Side-chain replacements in a minibinder against a Chloroflexota protein

The target is the pyridoxamine 5'-phosphate oxidase N-terminal domain-containing protein from Chloroflexota bacterium.

Target sequence: MATRDDRIEEFLSARRHAIVGTNPIDGPPQLSPVWYLWEEGRLYLSVNVDTAKYRNLQRDPRITVCIDGCYPDMRSVIITGMATLVGADNPLQAEMRRRLLGRYYDSEEGVRRHLERTPDSPKMALVVVRPEKIIRQGFE

Starting binder, the first baseline: SKELKERNEALLKEIEKLLQELKEKIAARRRANGGGDDDEEQEEDEEKLSRAEEMLEDARSFADKGVDISQHYDEMSQMV

All structures and binding outcomes described here are computed predictions, and none is an experimental measurement.

1. Problem: What does E54K, a charge reversal in the binder's second helix, do? Solution: Predicted affinity is lower. E54 lightly brushes target R42, R130 and P131, while lysine keeps only a faint contact with R130. A positive side chain is probably less welcome than a negative one beside two arginines.

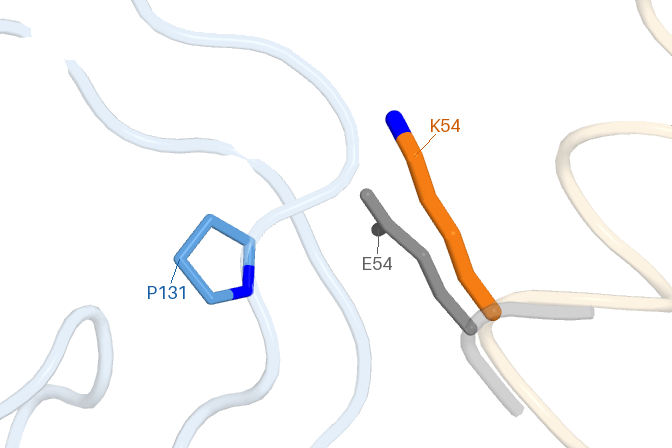
E54K near target P131, with the old side chain gray, the new one orange and the target residue blue. Dashes in these pictures mark polar contacts in a single prediction; the text follows the consensus of the predictions, so the two can differ.

2. Problem: How does the binder fare with R51K and M55L in helix 2, V67L in the following loop and E75R in helix 3? Solution: It comes out far behind in the prediction, with no reliable placement on the target. In the baseline, R51, M55 and V67 rest against target E132, R130 and V86, respectively, and E75 forms a salt bridge with R130. E75R could turn that attraction into repulsion, though its effect is not isolated.

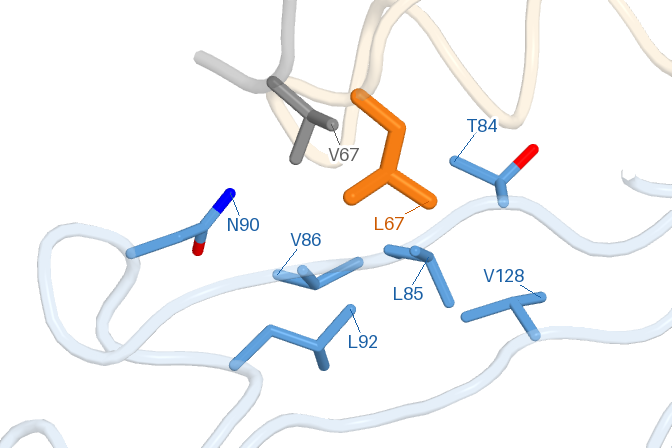
V67L among target T84, V86, N90 and L92.

3. Problem: What follows from R51K, E54Y, D58M and K65L, all in helix 2? Solution: The variant is predicted to bind much more weakly, and its position is uncertain. Baseline D58 forms salt bridges with target R42 and R130, which uncharged methionine cannot replace. E54Y removes another negative charge nearby, so a poorer match to the arginines is a plausible part of the loss.

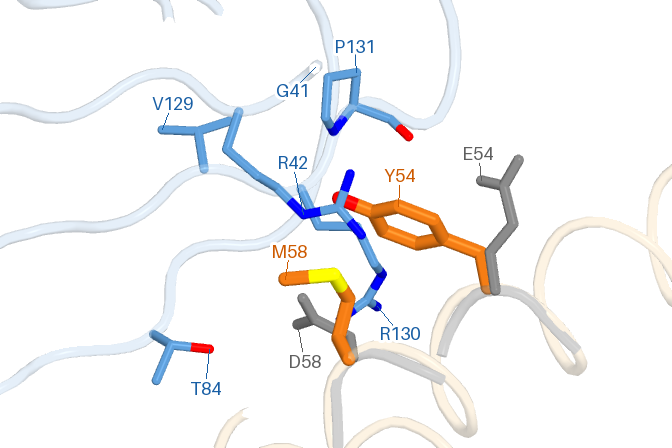
D58M and E54Y overlaid on the baseline pose, near target R42 and R130.

4. Problem: What is the effect of R51N alone? Solution: This replacement is expected to reduce affinity. R51 lies against target E132, but the variant adopts a different pose in which N51 meets target R117. Because the binder as a whole moves, the loss is hard to assign to any one contact.

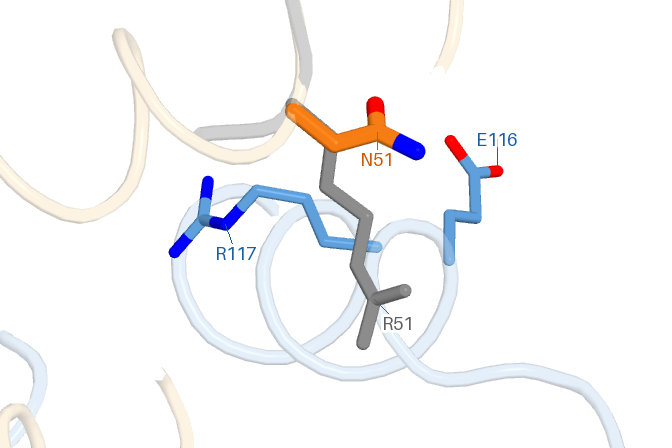
R51N near target E116 and R117, with the old binder overlaid on the new pose.

5. Problem: How do R51K, E54D, D58L and E75P act together? Solution: Predicted affinity is far lower, and no dependable complex emerges. Binder D58 and E75 both pair with the charge of target R130, which neither leucine nor proline can do. Proline also lacks the backbone hydrogen that a helix uses for bonding, so it may distort helix 3.

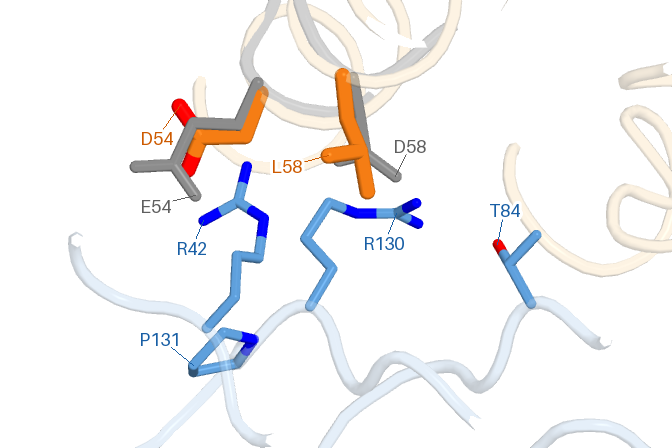
D58L and E54D overlaid on the baseline pose, near target R42 and R130.

6. Problem: What happens when M55Q puts a polar side chain of similar length into helix 2? Solution: The variant comes out far behind in the prediction. M55 sits snugly against target R130, whereas glutamine only grazes it, and binder R51 loses its contact with target E132. Binder H72 gains a hydrogen bond to target T84 and binder E75 is no longer close to the like charge of E132, but these changes do not compensate. A nonpolar group may better suit the hydrocarbon stretch of R130.

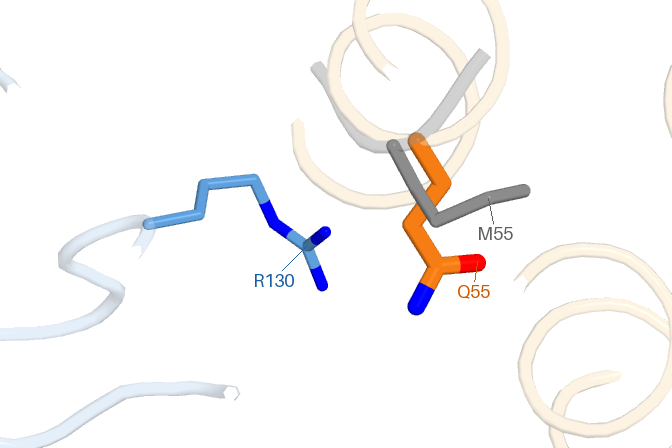
M55Q beside target R130.

7. Problem: What results from E54D and D58E in helix 2, with Q71P and E75D in helix 3? Solution: The set is expected to reduce affinity sharply. The pose changes, and none of the new residues holds a lasting target contact. Baseline Q71 lies against target P61 and hydrogen-bonds to the backbone of target A83. Since every charge is preserved, the altered reach of the acids, the proline in a helix, or both may be responsible.

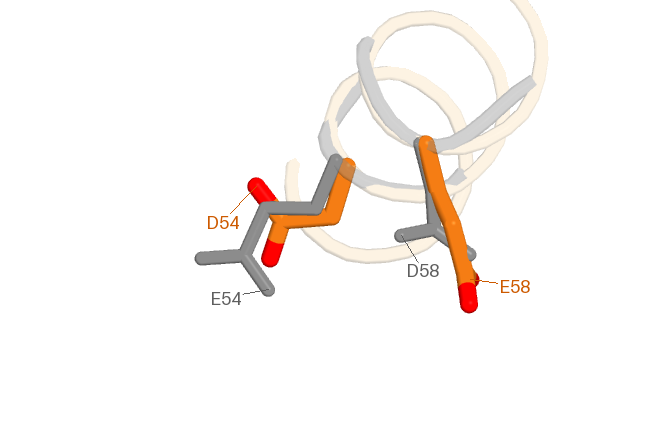
D58E and E54D, with the old binder overlaid on the new pose and no target residue close enough to draw.

8. Problem: E54Q removes a charge while keeping nearly the same shape, so how does it compare? Solution: The variant is predicted to bind more weakly. Glutamine makes the same glancing contacts with target R42, R130 and P131, and binder H72 gains a hydrogen bond to target T84. Taken with E54K, this suggests that the negative charge is what matters at position 54, even without close packing.

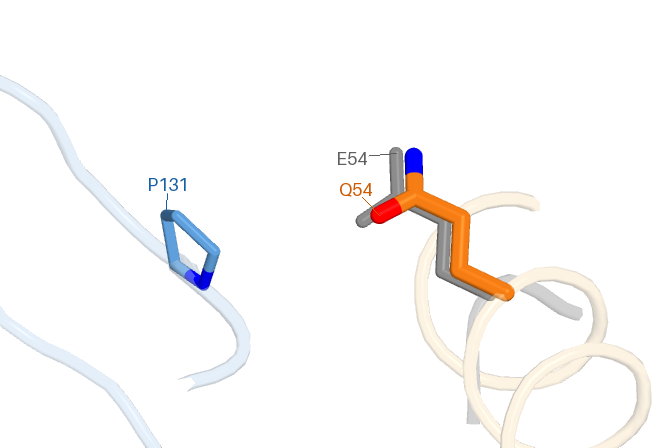
E54Q near target P131.

9. Problem: What do Q42V, M55I, E57K and K65Y, all in the binder's helix 2, do together? Solution: Predicted affinity is higher, and this variant becomes the baseline. Y65 retains the backbone hydrogen bond to target N90 and the contact with target L92, a nonpolar neighbor that may suit an aromatic ring. I55 only skims target R130, K57 now brushes target R42, and binder position 42 still has no lasting contact. Elsewhere, binder E54 gains a salt bridge to target R42 and H72 a hydrogen bond to target T84, while binder G66 loses its backbone bond to N90. No single replacement can be given the credit.

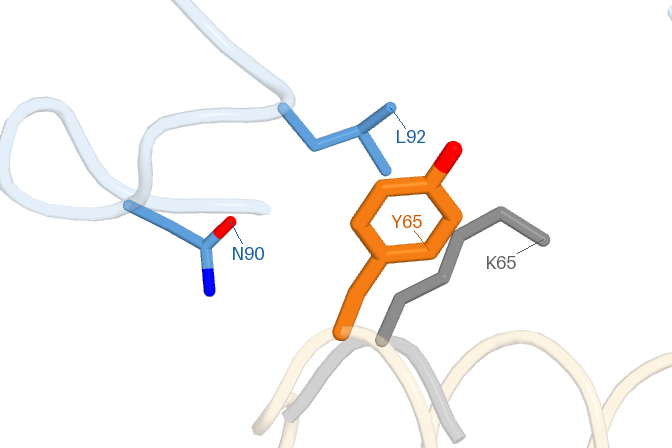
K65Y beside target N90 and L92.

10. Problem: How does this baseline respond to R51K, I55T, F62Y and E75P? Solution: The variant falls far behind in the prediction and cannot be placed with confidence. F62, in helix 2, rests on target T84 and V128, where an added hydroxyl may be hard to accommodate. Position 55 also becomes polar, and E75P removes a salt-bridge partner of target R130, leaving several possible causes.

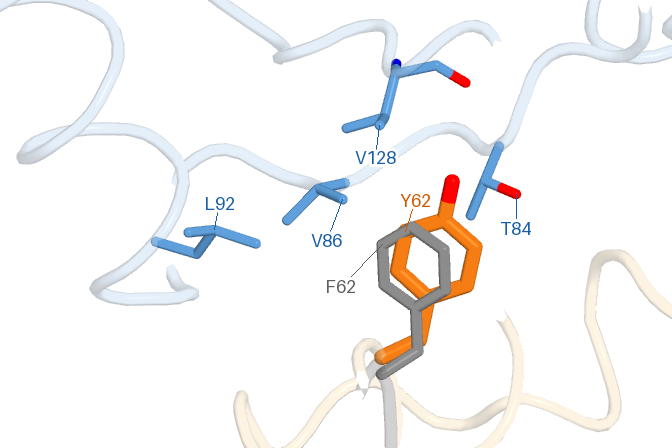
F62Y overlaid on the baseline pose, near target T84, V86, L92 and V128.

11. Problem: What is expected of F62N, G66Q, H72A and E75D, spread across helix 2, the loop and helix 3? Solution: Predicted affinity is much lower, with no settled binding mode. Binder F62 and H72 both cover target T84, and H72 also hydrogen-bonds to it. Asparagine and alanine are smaller and would probably leave this strand surface poorly covered, although the other replacements may contribute.

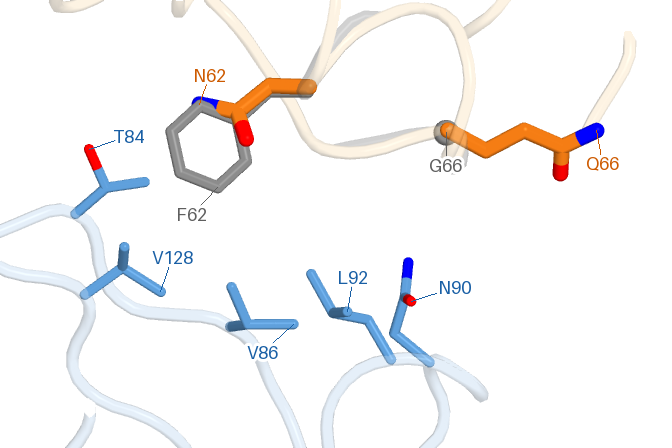
F62N and G66Q overlaid on the baseline pose, near target T84, N90 and V128.

12. Problem: What does R51N do on the present baseline? Solution: The variant is predicted to bind more tightly, and N51 is carried forward. Asparagine lies against target E132, as arginine does, so the contacts do not explain the gain. In variant 4 the same replacement comes with a different pose and lower predicted affinity. Perhaps the replacements from variant 9 steady the binder enough for a short, neutral side chain to be useful here.

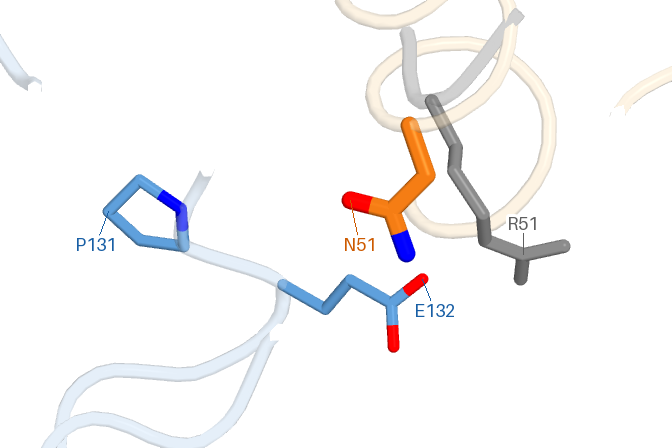
R51N beside target P131 and E132.

13. Problem: Where do K57Q, F62N, Y65K and G66A leave the design? Solution: It comes out far behind in the prediction, without a trustworthy pose. The set removes both the F62 ring from target T84 and V128 and the Y65 ring from beside target L92. The starting design docks with lysine at 65, so that reversal alone seems an unlikely explanation. F62N is a stronger suspect, though G66A could also strain the loop.

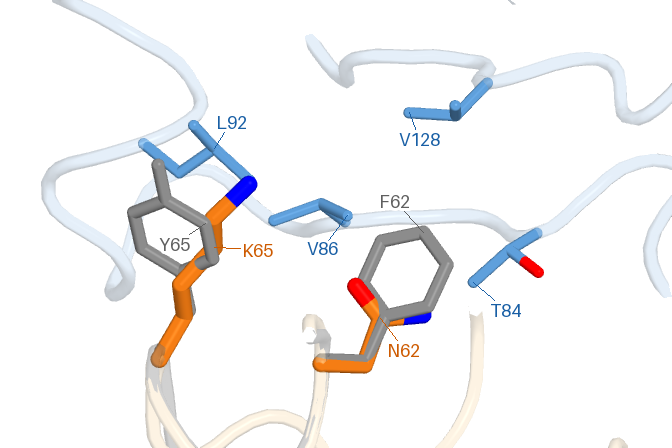
F62N and Y65K overlaid on the baseline pose, near target T84, L92 and V128.

14. Problem: What does V67I, which adds one carbon to a loop side chain, change? Solution: Predicted affinity is about the same, and the baseline keeps valine. Isoleucine preserves the contact with target V86 and also reaches target N90. There appears to be room for a slightly larger nonpolar group, but the added contact brings no clear benefit.

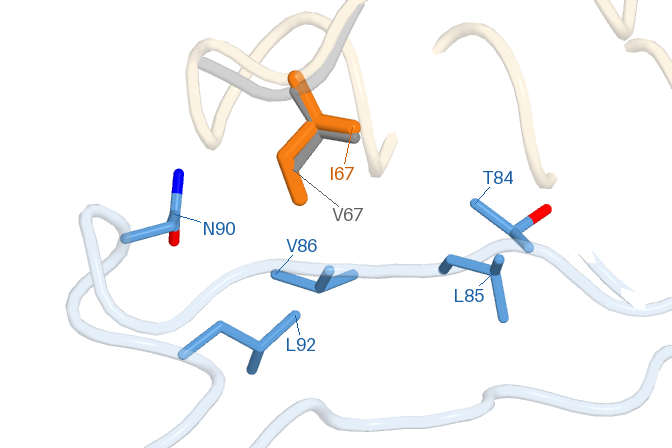
V67I near target V86, N90 and L92.

15. Problem: How does a variant with D58E, F62L, G66S and H72D compare? Solution: It is predicted to bind far more weakly, and its placement is unresolved. Aspartate at binder position 72 cannot reproduce the histidine ring against target T84, and leucine at 62 offers less surface than phenylalanine. Lengthening D58 may also misalign its salt bridges to target R42 and R130. These effects cannot be separated here.

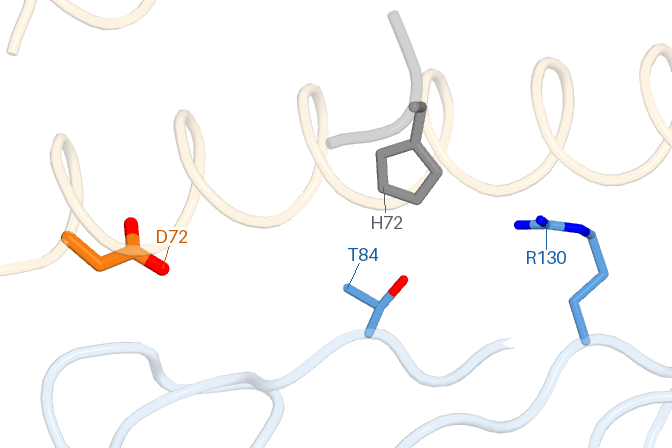
H72D overlaid on the baseline pose, near target T84 and R130.

16. Problem: What is the effect of E9A in helix 1? Solution: The variant comes out roughly level in the prediction, and E9 stays. Neither glutamate nor alanine makes a persistent contact with the target, which probably explains why removing this charge matters so little.

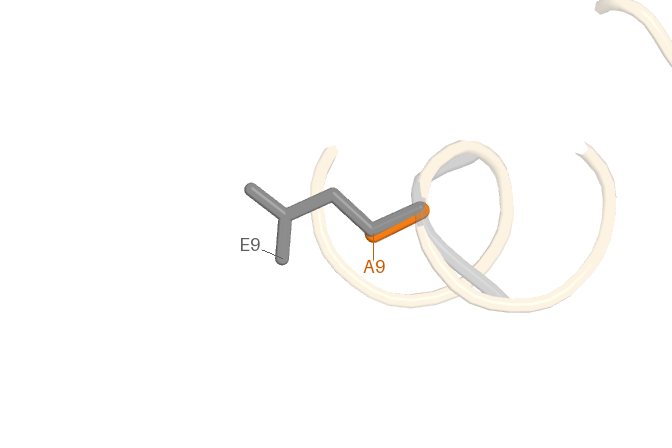
E9A, with no target residue close enough to draw.

17. Problem: What follows from I55L and F62L in helix 2, with H72A and E75I in helix 3? Solution: Together they are expected to reduce affinity greatly, and no reliable pose is found. In the baseline, I55 now sits against target R130, while E75 pairs with that arginine and leans on target M82. The new side chains are all nonpolar, so they supply neither that salt bridge nor the hydrogen bond from H72 to target T84. Nonpolar character alone seems insufficient for this surface.

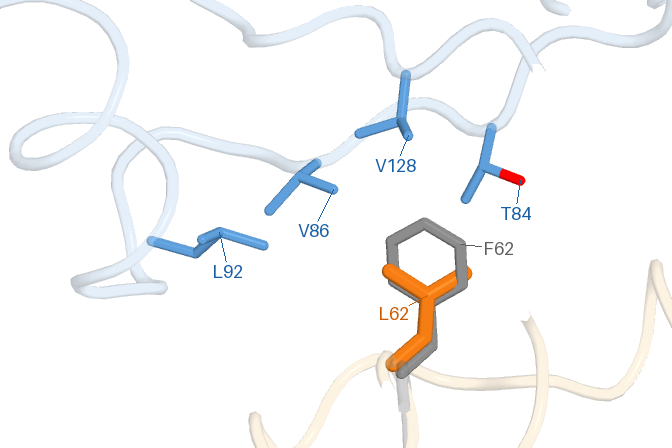
F62L among target T84, V86, L92 and V128.

18. Problem: How does the binder fare with E47G, I55E, Q71D and E75V? Solution: Its predicted affinity is far lower, and the bound arrangement is uncertain. Baseline E47, in helix 2, forms a salt bridge with target K133, so this set removes the acids facing both K133 and, at position 75, R130. New acids at 55 and 71 do not make up for the changes, perhaps because they disturb the packing against target R130 and P61.

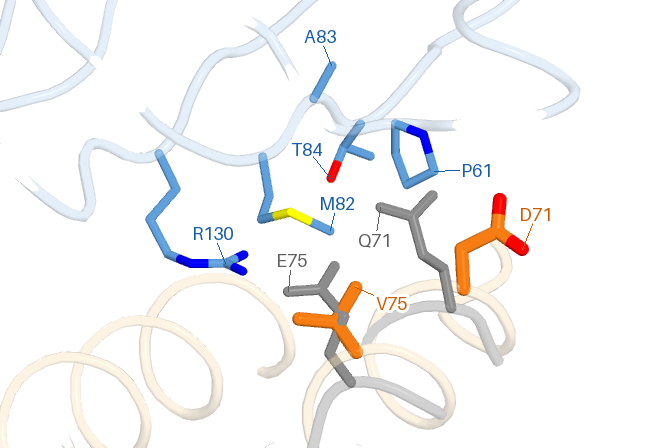
Q71D and E75V overlaid on the baseline pose, near target P61, M82, A83 and R130.

19. Problem: What results from D58N, F62N, Y65F and E75Q? Solution: The variant comes out far behind in the prediction. The binder shifts to another pose, in which none of these positions keeps a consistent target contact. The amides at 58 and 75 resemble the original acids in shape but cannot form salt bridges with the target arginines. That points to charge, although losing the F62 ring could matter as much.

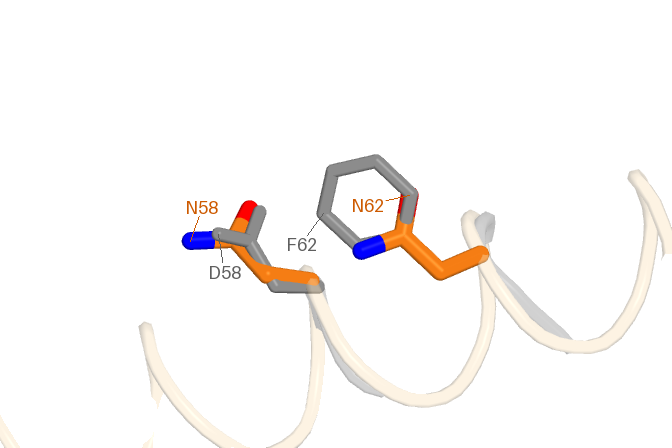
F62N and D58N, with the old binder overlaid on the new pose and no target residue close enough to draw.

The best design is variant 12, which carries Q42V, R51N, M55I, E57K and K65Y. It comes out far ahead of the starting design in the prediction, and its interface is modelled with confidence.

Final sequence: SKELKERNEALLKEIEKLLQELKEKIAARRRANGGGDDDEEVEEDEEKLSNAEEILKDARSFADYGVDISQHYDEMSQMV

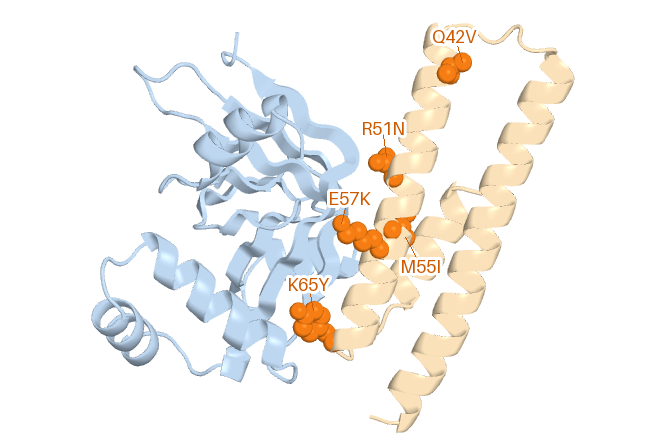
The whole final complex, with the target pale blue, the binder pale orange and side chains that differ from the start as orange spheres.

The predictions favor a binder whose second and third helices present acids to the target's basic strand residues. Binder D58 pairs with target R42 and R130, E54 with R42, E75 with R130, and E47 with K133. The case for negative charge is most direct at position 54, since the other interface acids change only in combinations.

Around these charges, the favored binder has a nonpolar side chain at 55 against target R130, phenylalanine at 62 over target T84 and V128, and valine or isoleucine at 67 against target V86. Binder Y65, Q71 and H72 combine packing with hydrogen bonds, to target N90, A83 and T84, respectively. Asparagine at 51, beside target E132, is favored only with the replacements of variant 9 in place.

The predictions argue against neutralizing or reversing the charge at binder position 54, and against glutamine at 55. They also disfavor every tested combination that alters D58, F62 or E75, including those that put proline into helix 3.